Biochemist: A tyrosine flanked by glycine and arginine stands out in this site on large ribosomal subunit protein bL17 from Erythrobacter litoralis. We start from two sequences.

The target: MRHGISQRKLSRKSGHRKALFRNMSAALIKHEQIVTTLPKAKELRPYVEKLITLAKRGGLSNRRLAMGRLQDETQLKKLFDELADRYSDRDGGYTRIVKAGYRASDSAQLAVIELVDRDEDAKGQDSGPVMVDEDDFAEA

The 92-residue minibinder: MTNEEILEKFQEIQDKMPSAKKEDQKETAKKGMEELLELFPDEVTEFLKSQGVKEPYEKWSFKKLDEYVIRIILYLIFNNPELKELYIKENQ

Predicted complex (target, then binder):
């Protein structure tokens, strides 16, 4: 297997995408409401809902699986200590996606993704949805 | 203004941005900011302060204006329970 120049570009894009979804998952768990593009929101949804499912099952093995995906101890603790109980009586559907218009500069369709029954205090009460996008947050 | 009228106005502001001709884009975005400040001066000022904004928006690039118009509209909607509920019904 070659690890030369051609694999370097592919590995960077794949690693960048993995880091993006880890970061978006941590942000959604932390703030419980974020803004991103609609395709990213749709892809993020099953990723985060799997994390919530792991937290609902509980136990050390599920916590380790969730840690491998999330790689954020603070949000892992919140996931297992708060979100698991919050959604204990719900069978899926832990997130809501709402279309949020178009960003004219790049024609991206935006969406808000949030936790159902979210904690309004999770990100600072009056801040509104946190924009999470590789371009915007990379430059901020 | 009713909640429906407010959301309709926000939609008008957002729709003008992608529809603007390239030579008009920056001015269209500045007008969007001006309209938001006119409608909700205290809330918009508080949001901009919370984001650490230091330059007046008149000096911003079109990309920054475009992004902030959207961010401000979402802030105004999602921090008002009545606006949020109505908005979700129509955009979910």
């Amino acid at each position: 297997m070659r690890h030369g120049i051609s694999q370097r570009k592919l590995s960077r894009k794949s690693g960048h995408r993995k880091a993006l979804f880890r970061n978006m998952s941590a942000a959604l768990i932390k703030h419980e409401q974020i803004v991103t593009t609609l395709p990213k929101a749709k892809e993020l949804r099953p990723y985060v809902e799997k994390l919530i499912t792991l937290a609902k099952r509980g136990g050390l093995s599920n916590r380790r699986l969730a840690m491998g995906r999330l790689q954020d101890e603070t949000q892992l603790k919140k996931l297992f200590d708060e979100l698991a109980d919050r959604y204990s009586d719900r069978d899926g559907g832990y997130t809501r996606i709402v279309k949020a218009g178009y960003r004219a500069s790049d024609s991206a369709q935006l969406a808000v993704i949030e936790l159902v029954d979210r904690d309004e205090d999770a990100k600072g009460q009056d801040s509104g949805p946190v924009m999470v996008d590789e371009d915007d947050f990379a430059e901020a | 203004m009713t909640n429906e009228e407010i959301l309709e106005k926000f939609q008008e502001i957002q729709d003008k941005m992608p529809s603007a001709k390239k030579e008009d884009q920056k001015e269209t975005a500045k007008k969007g900011m001006e309209e938001l400040l006119e409608l909700f001066p205290d809330e918009v000022t508080e949001f901009l302060k919370s984001q650490g904004v230091k330059e007046p928006y008149e000096k911003w690039s079109f990309k920054k204006l475009d992004e902030y118009v959207i961010r401000i509209i979402l802030y105004l909607i999602f921090n008002n329970p009545e606006l949020k509920e109505l908005y979700i019904k129509e955009n979910q």

How do they meet?

Structural biologist: That tyrosine is the target's Tyr102. The binder's fourth and fifth helices lie against the neighbouring strands and loops. Every structure and change in binding here is computed, not measured.

Biochemist: For the first step, do I70F and Y75Q, both in helix 4, make a stronger or weaker binder?

Structural biologist: Much weaker, by prediction. Ile70 rests on the target's Arg103 and Leu110, and Tyr75 on its loop from Asp126 to Gly128. The variant has no reliable docked structure, so contacts cannot assign blame.

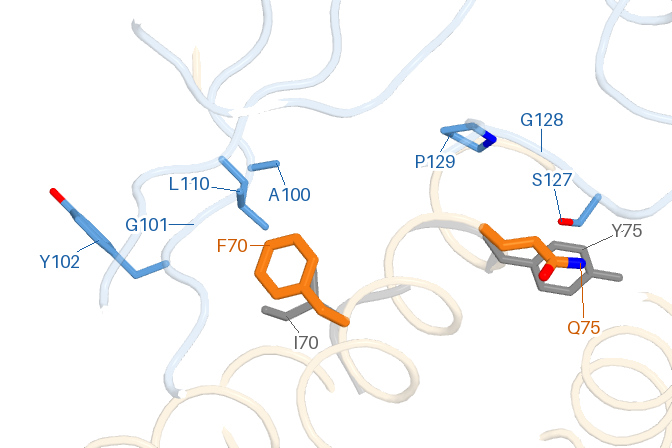
Close-up of I70F and Y75Q near target Leu110 and Ser127, with old side chains gray, new ones orange and target residues blue. In every panel, a dashed line is a polar contact in that particular model; the text follows the consensus of the predictions, so the two can differ.

Biochemist: Does binding survive L74F intact?

Structural biologist: No, predicted binding weakens sharply. Leu74, in helix 4, nestles among the target's Val35, Ala100, Val112 and Pro129. Phenylalanine keeps only Ala100 and Val112, and binder Asn91 loses its backbone hydrogen bond to target Lys99. The ring probably fits this hydrophobic patch poorly.

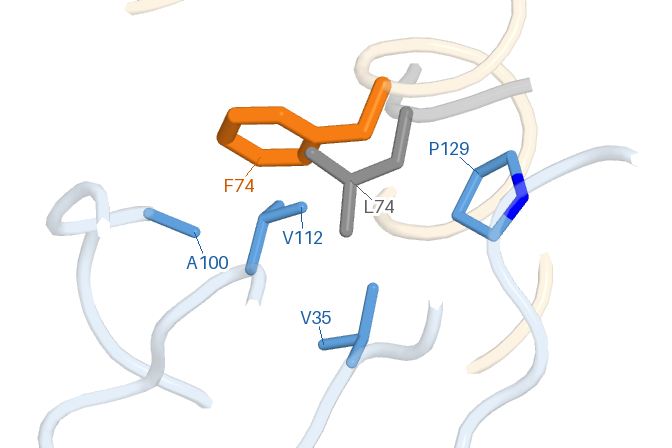
Close-up of L74F with target Val35, Ala100, Val112 and Pro129.

Biochemist: Does P18V leave binding unchanged?

Structural biologist: No, predicted binding goes up. Pro18, in helix 1, touches the target's Ala104. Valine also reaches Tyr102, and binder Phe62 gains Ala104. The extra nonpolar contact plausibly helps. This becomes the parent sequence, the best so far, on which the next edits are made.

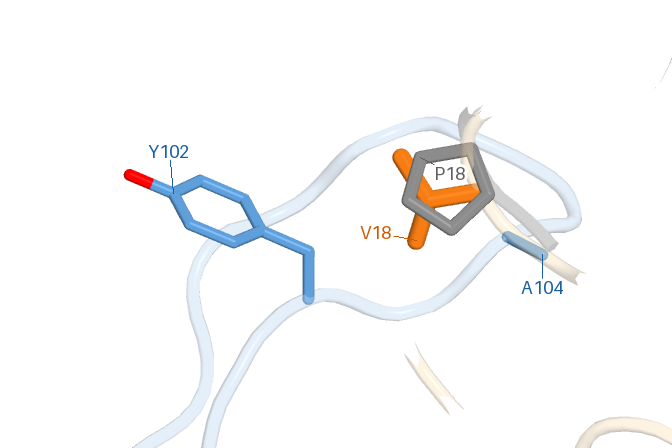
Close-up of P18V with target Tyr102 and Ala104.

Biochemist: Tell me what S50K with E67K does to affinity.

Structural biologist: It leaves predicted affinity about unchanged. Position 50, in helix 3, gains a hydrogen bond to the target's Asp126 backbone. In helix 4, Glu67 only grazes target Met131, whereas lysine leans on it and pairs with Asp136. These contacts bring no clear gain, and the parent sequence stays.

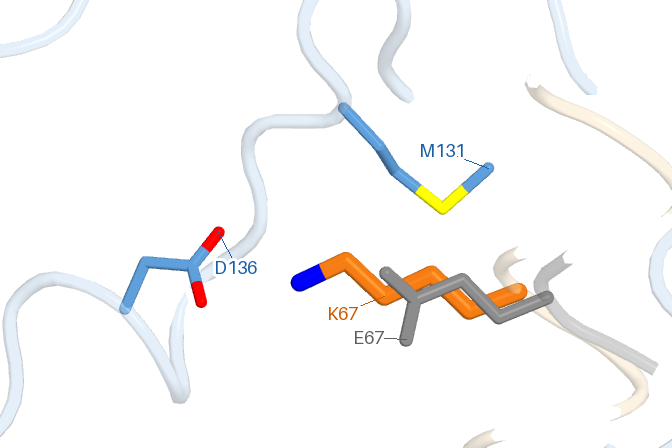
Close-up of E67K with target Met131 and Asp136.

Biochemist: Are Q51L, E67F and I70H favourable together?

Structural biologist: No, the prediction is strongly unfavourable. Position 51 loses its faint touch on the target's Ser127, while Phe67 gains packing against Met131 and Phe137. His70 hydrogen-bonds to the Tyr102 backbone but gives up Met131. A polar ring may suit that greasy spot badly, though the edits are not separated.

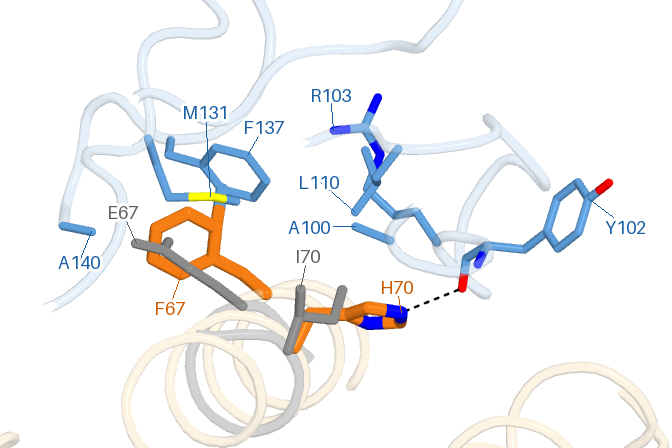
Close-up of I70H and E67F with target Tyr102, Leu110, Met131 and Phe137.

Biochemist: With F62L and Q92K, is the binder stronger or weaker?

Structural biologist: Far weaker in the model. Phe62, in helix 4, covers the target's Ala104 and Ser105, and the terminal Gln92 lies against Arg96. Neither replacement holds a contact. Leucine may be too short, and lysine may be repelled by the arginine.

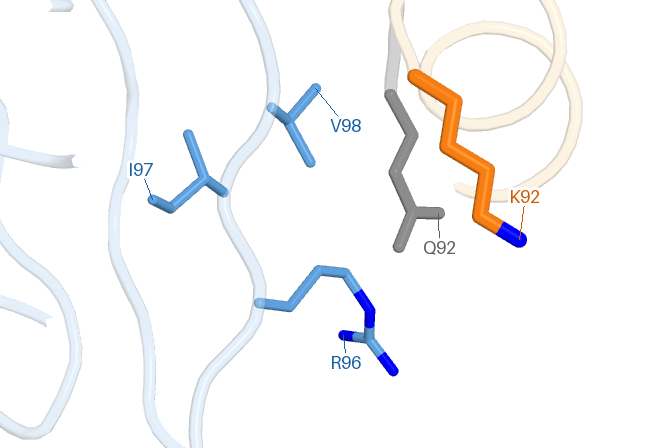
Close-up of Q92K with target Arg96 and Val98.

Biochemist: Does binding survive S50K, E67K and R71K intact?

Structural biologist: Yes, and it is predicted to improve. Lys50 merely brushes the target's Asp126, but Lys67 lies along Met131 and Phe137. Lys71 keeps arginine's Met131 contact, and both helix 4 lysines form salt bridges with Glu134. Since the first two edits were neutral without it, R71K makes the difference in this combination, perhaps by letting the acidic tail settle. All three enter the parent sequence.

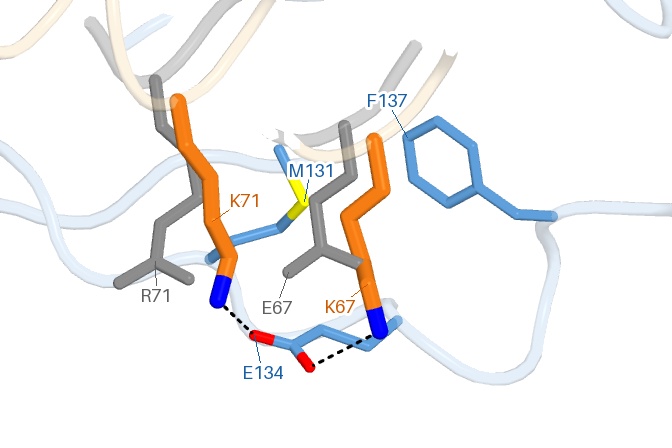
Close-up of E67K and R71K with target Met131, Glu134 and Phe137.

Biochemist: Do K22R, D66A and F78Y leave binding unchanged?

Structural biologist: No, computed binding goes down steeply. Position 22, in helix 2, loses the target's Ala140. In helix 4, Tyr78 keeps phenylalanine's contacts and adds Gln33, while Ala66 forfeits aspartate's hydrogen bonds to Ala104 and Ser105. That loss is my suspect, but it is not isolated.

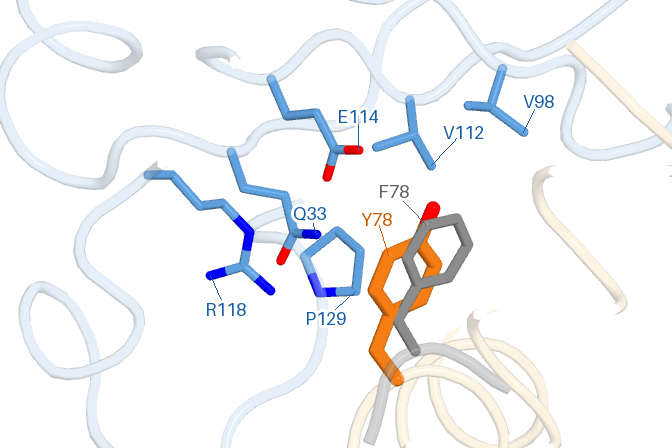
Close-up of F78Y with target Gln33, Val112 and Pro129.

Biochemist: Tell me what K50R, F62Y and F78L do to affinity.

Structural biologist: They lower predicted affinity greatly. In the parent sequence, Lys50 skims the target's Asp126, Phe62 meets Ala104, Ser105 and Ala140, and Phe78 meets Val112 and Pro129. The variant finds no convincing placement, so its contacts explain nothing.

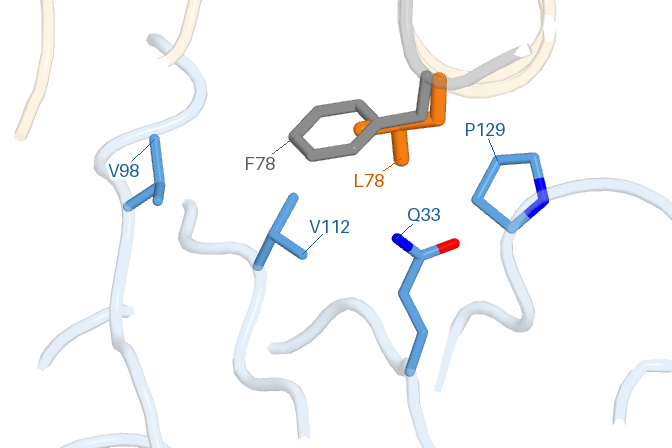
Close-up of F78L with target Val98, Val112 and Pro129.

Biochemist: Is Q25K with Y57P a favourable change?

Structural biologist: Yes, favourable by prediction. Gln25, in helix 2, hardly reaches the target. Lysine hydrogen-bonds to its Ala104 backbone and rests on Ala140, and binder Phe62 gains a backbone bond to Glu139. Loop position 57 makes no steady contact either way, though proline might stiffen the loop. Neither earns sole credit, and both join the parent sequence.

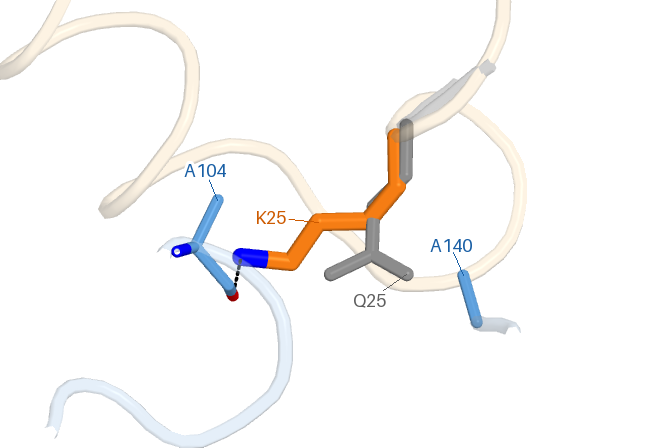
Close-up of Q25K with target Ala104 and Ala140.

Biochemist: Is the F62M variant stronger or weaker than that parent sequence?

Structural biologist: Weaker, as modelled. Phe62 spans the target's Ala104, Ser105, Glu139 and Ala140, while methionine keeps only Ala140. Binder Lys22 and Lys25 lose Ala140 too. The flat ring seems to hold loop and tail together.

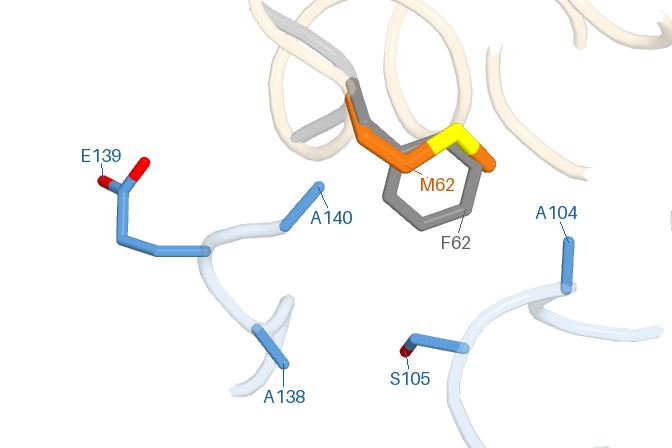
Close-up of F62M with target Ala104, Ser105, Glu139 and Ala140.

Biochemist: Does binding survive K67E intact?

Structural biologist: No, it is expected to weaken greatly. Restoring glutamate removes the salt bridge to the target's Glu134 and the packing on Met131 and Phe137. Binder Lys22 and Lys25 also release Ala140. Like charges probably push the tail away.

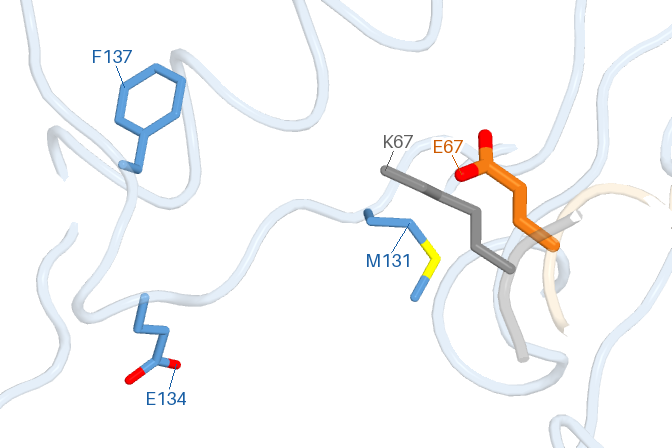
Close-up of K67E with target Met131, Glu134 and Phe137.

Biochemist: Do K25L and D66R leave binding unchanged?

Structural biologist: No, predicted binding falls a long way, with no trustworthy complex to inspect. Lys25 and Asp66 both hydrogen-bond to the target's Ala104 backbone. Leucine's side chain cannot, and arginine would put bulk and positive charge near target Arg103. Either could be responsible.

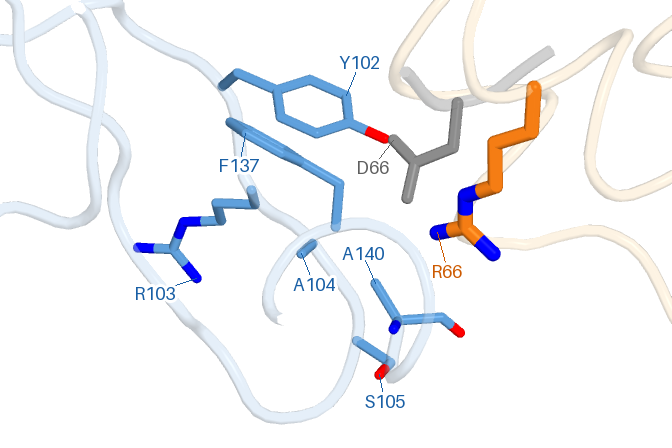
Close-up of D66R with target Arg103, Ala104 and Ser105.

Biochemist: Tell me what K67E with I70H does to affinity.

Structural biologist: It lowers computed affinity sharply. Glu67 again loses the target's Glu134. His70 bonds to the Tyr102 backbone and keeps Leu110, but drops isoleucine's contacts with Met131 and Phe137. K67E alone is already very costly, so I can only say histidine does not rescue it.

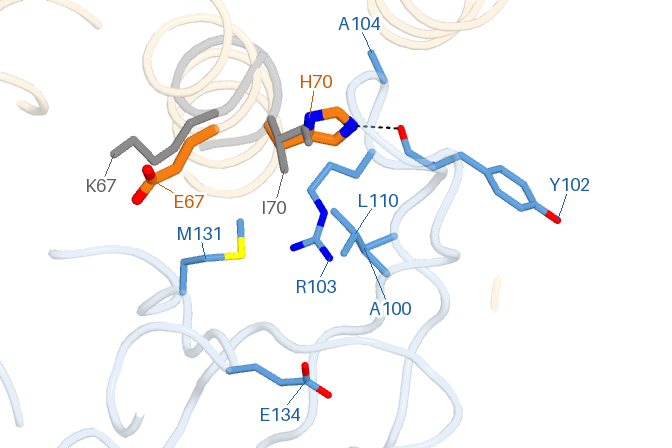
Close-up of I70H and K67E with target Tyr102, Leu110, Met131 and Glu134.

Biochemist: Is F78M a favourable change?

Structural biologist: No, it is predicted to be very unfavourable. Phe78 touches the target's Val98, Val112 and Pro129, and methionine loses Val98. That seems little for so large a drop, but a flexible chain may fill the space less well than a rigid ring.

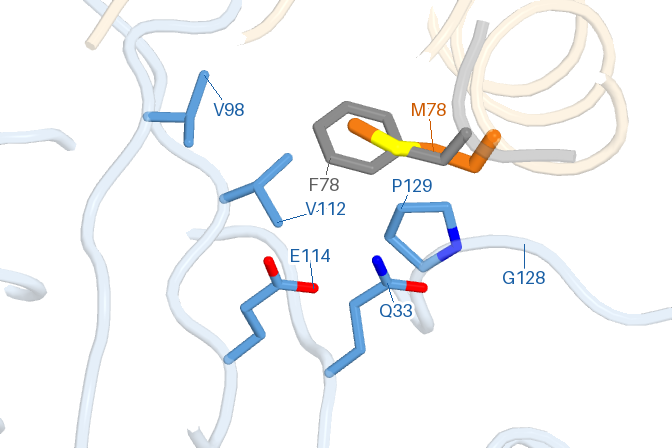
Close-up of F78M with target Val98, Val112 and Pro129.

Biochemist: Is the I88M variant a stronger or weaker binder?

Structural biologist: Neither, the prediction is about on par. Both side chains sit against the target's Arg96 and Val98, so this helix 5 position seems to tolerate either shape. The parent sequence keeps isoleucine.

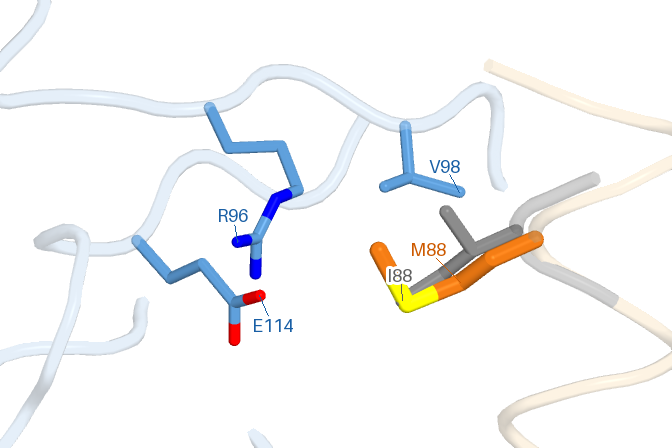
Close-up of I88M with target Arg96 and Val98.

Biochemist: Does binding survive K71Y and N91K intact?

Structural biologist: No, modelled binding weakens markedly. Tyr71 keeps the target's Met131 but cannot form the Glu134 salt bridge. In helix 5, Lys91 loses asparagine's backbone pairing with target Lys99, possibly through charge repulsion. Both losses may contribute.

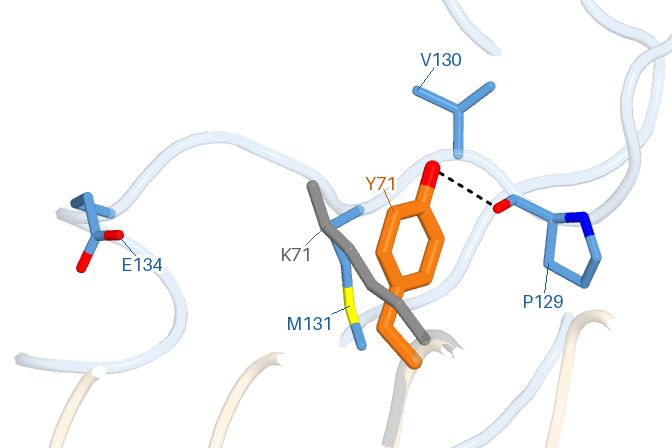
Close-up of K71Y with target Met131 and Glu134.

Biochemist: Which design is best overall?

Structural biologist: The one carrying P18V, Q25K, S50K, Y57P, E67K and R71K. It is predicted to bind far better than the start, with a confidently modelled interface.

Its sequence: MTNEEILEKFQEIQDKMVSAKKEDKKETAKKGMEELLELFPDEVTEFLKKQGVKEPPEKWSFKKLDKYVIKIILYLIFNNPELKELYIKENQ

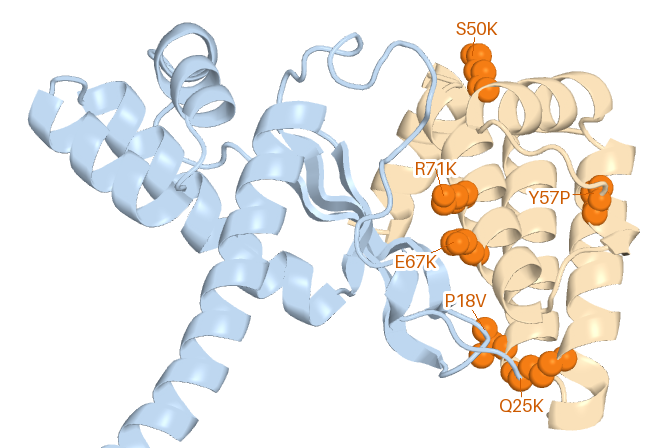
The whole final complex, target pale blue and binder pale orange, with side chains that differ from the start as orange spheres.

Biochemist: So what does this target want from a binder?

Structural biologist: The predictions favor a closely fitted hydrophobic centre, with binder Leu74 and Phe78 on the patch around target Val112 and Pro129. At the target's Tyr102 to Ser105 stretch, they favor Val18 and an aromatic Phe62. For its acidic tail, they favor lysines at 67 and 71, pairing with Glu134 and lying on Met131.

Ile70's packing and the hydrogen bonds from Lys25, Asp66 and Asn91 also look worth keeping, though those positions change only alongside others. Position 88 accepts isoleucine or methionine. The predictions argue against phenylalanine at 74, methionine at 62 or 78, and negative charge at 67.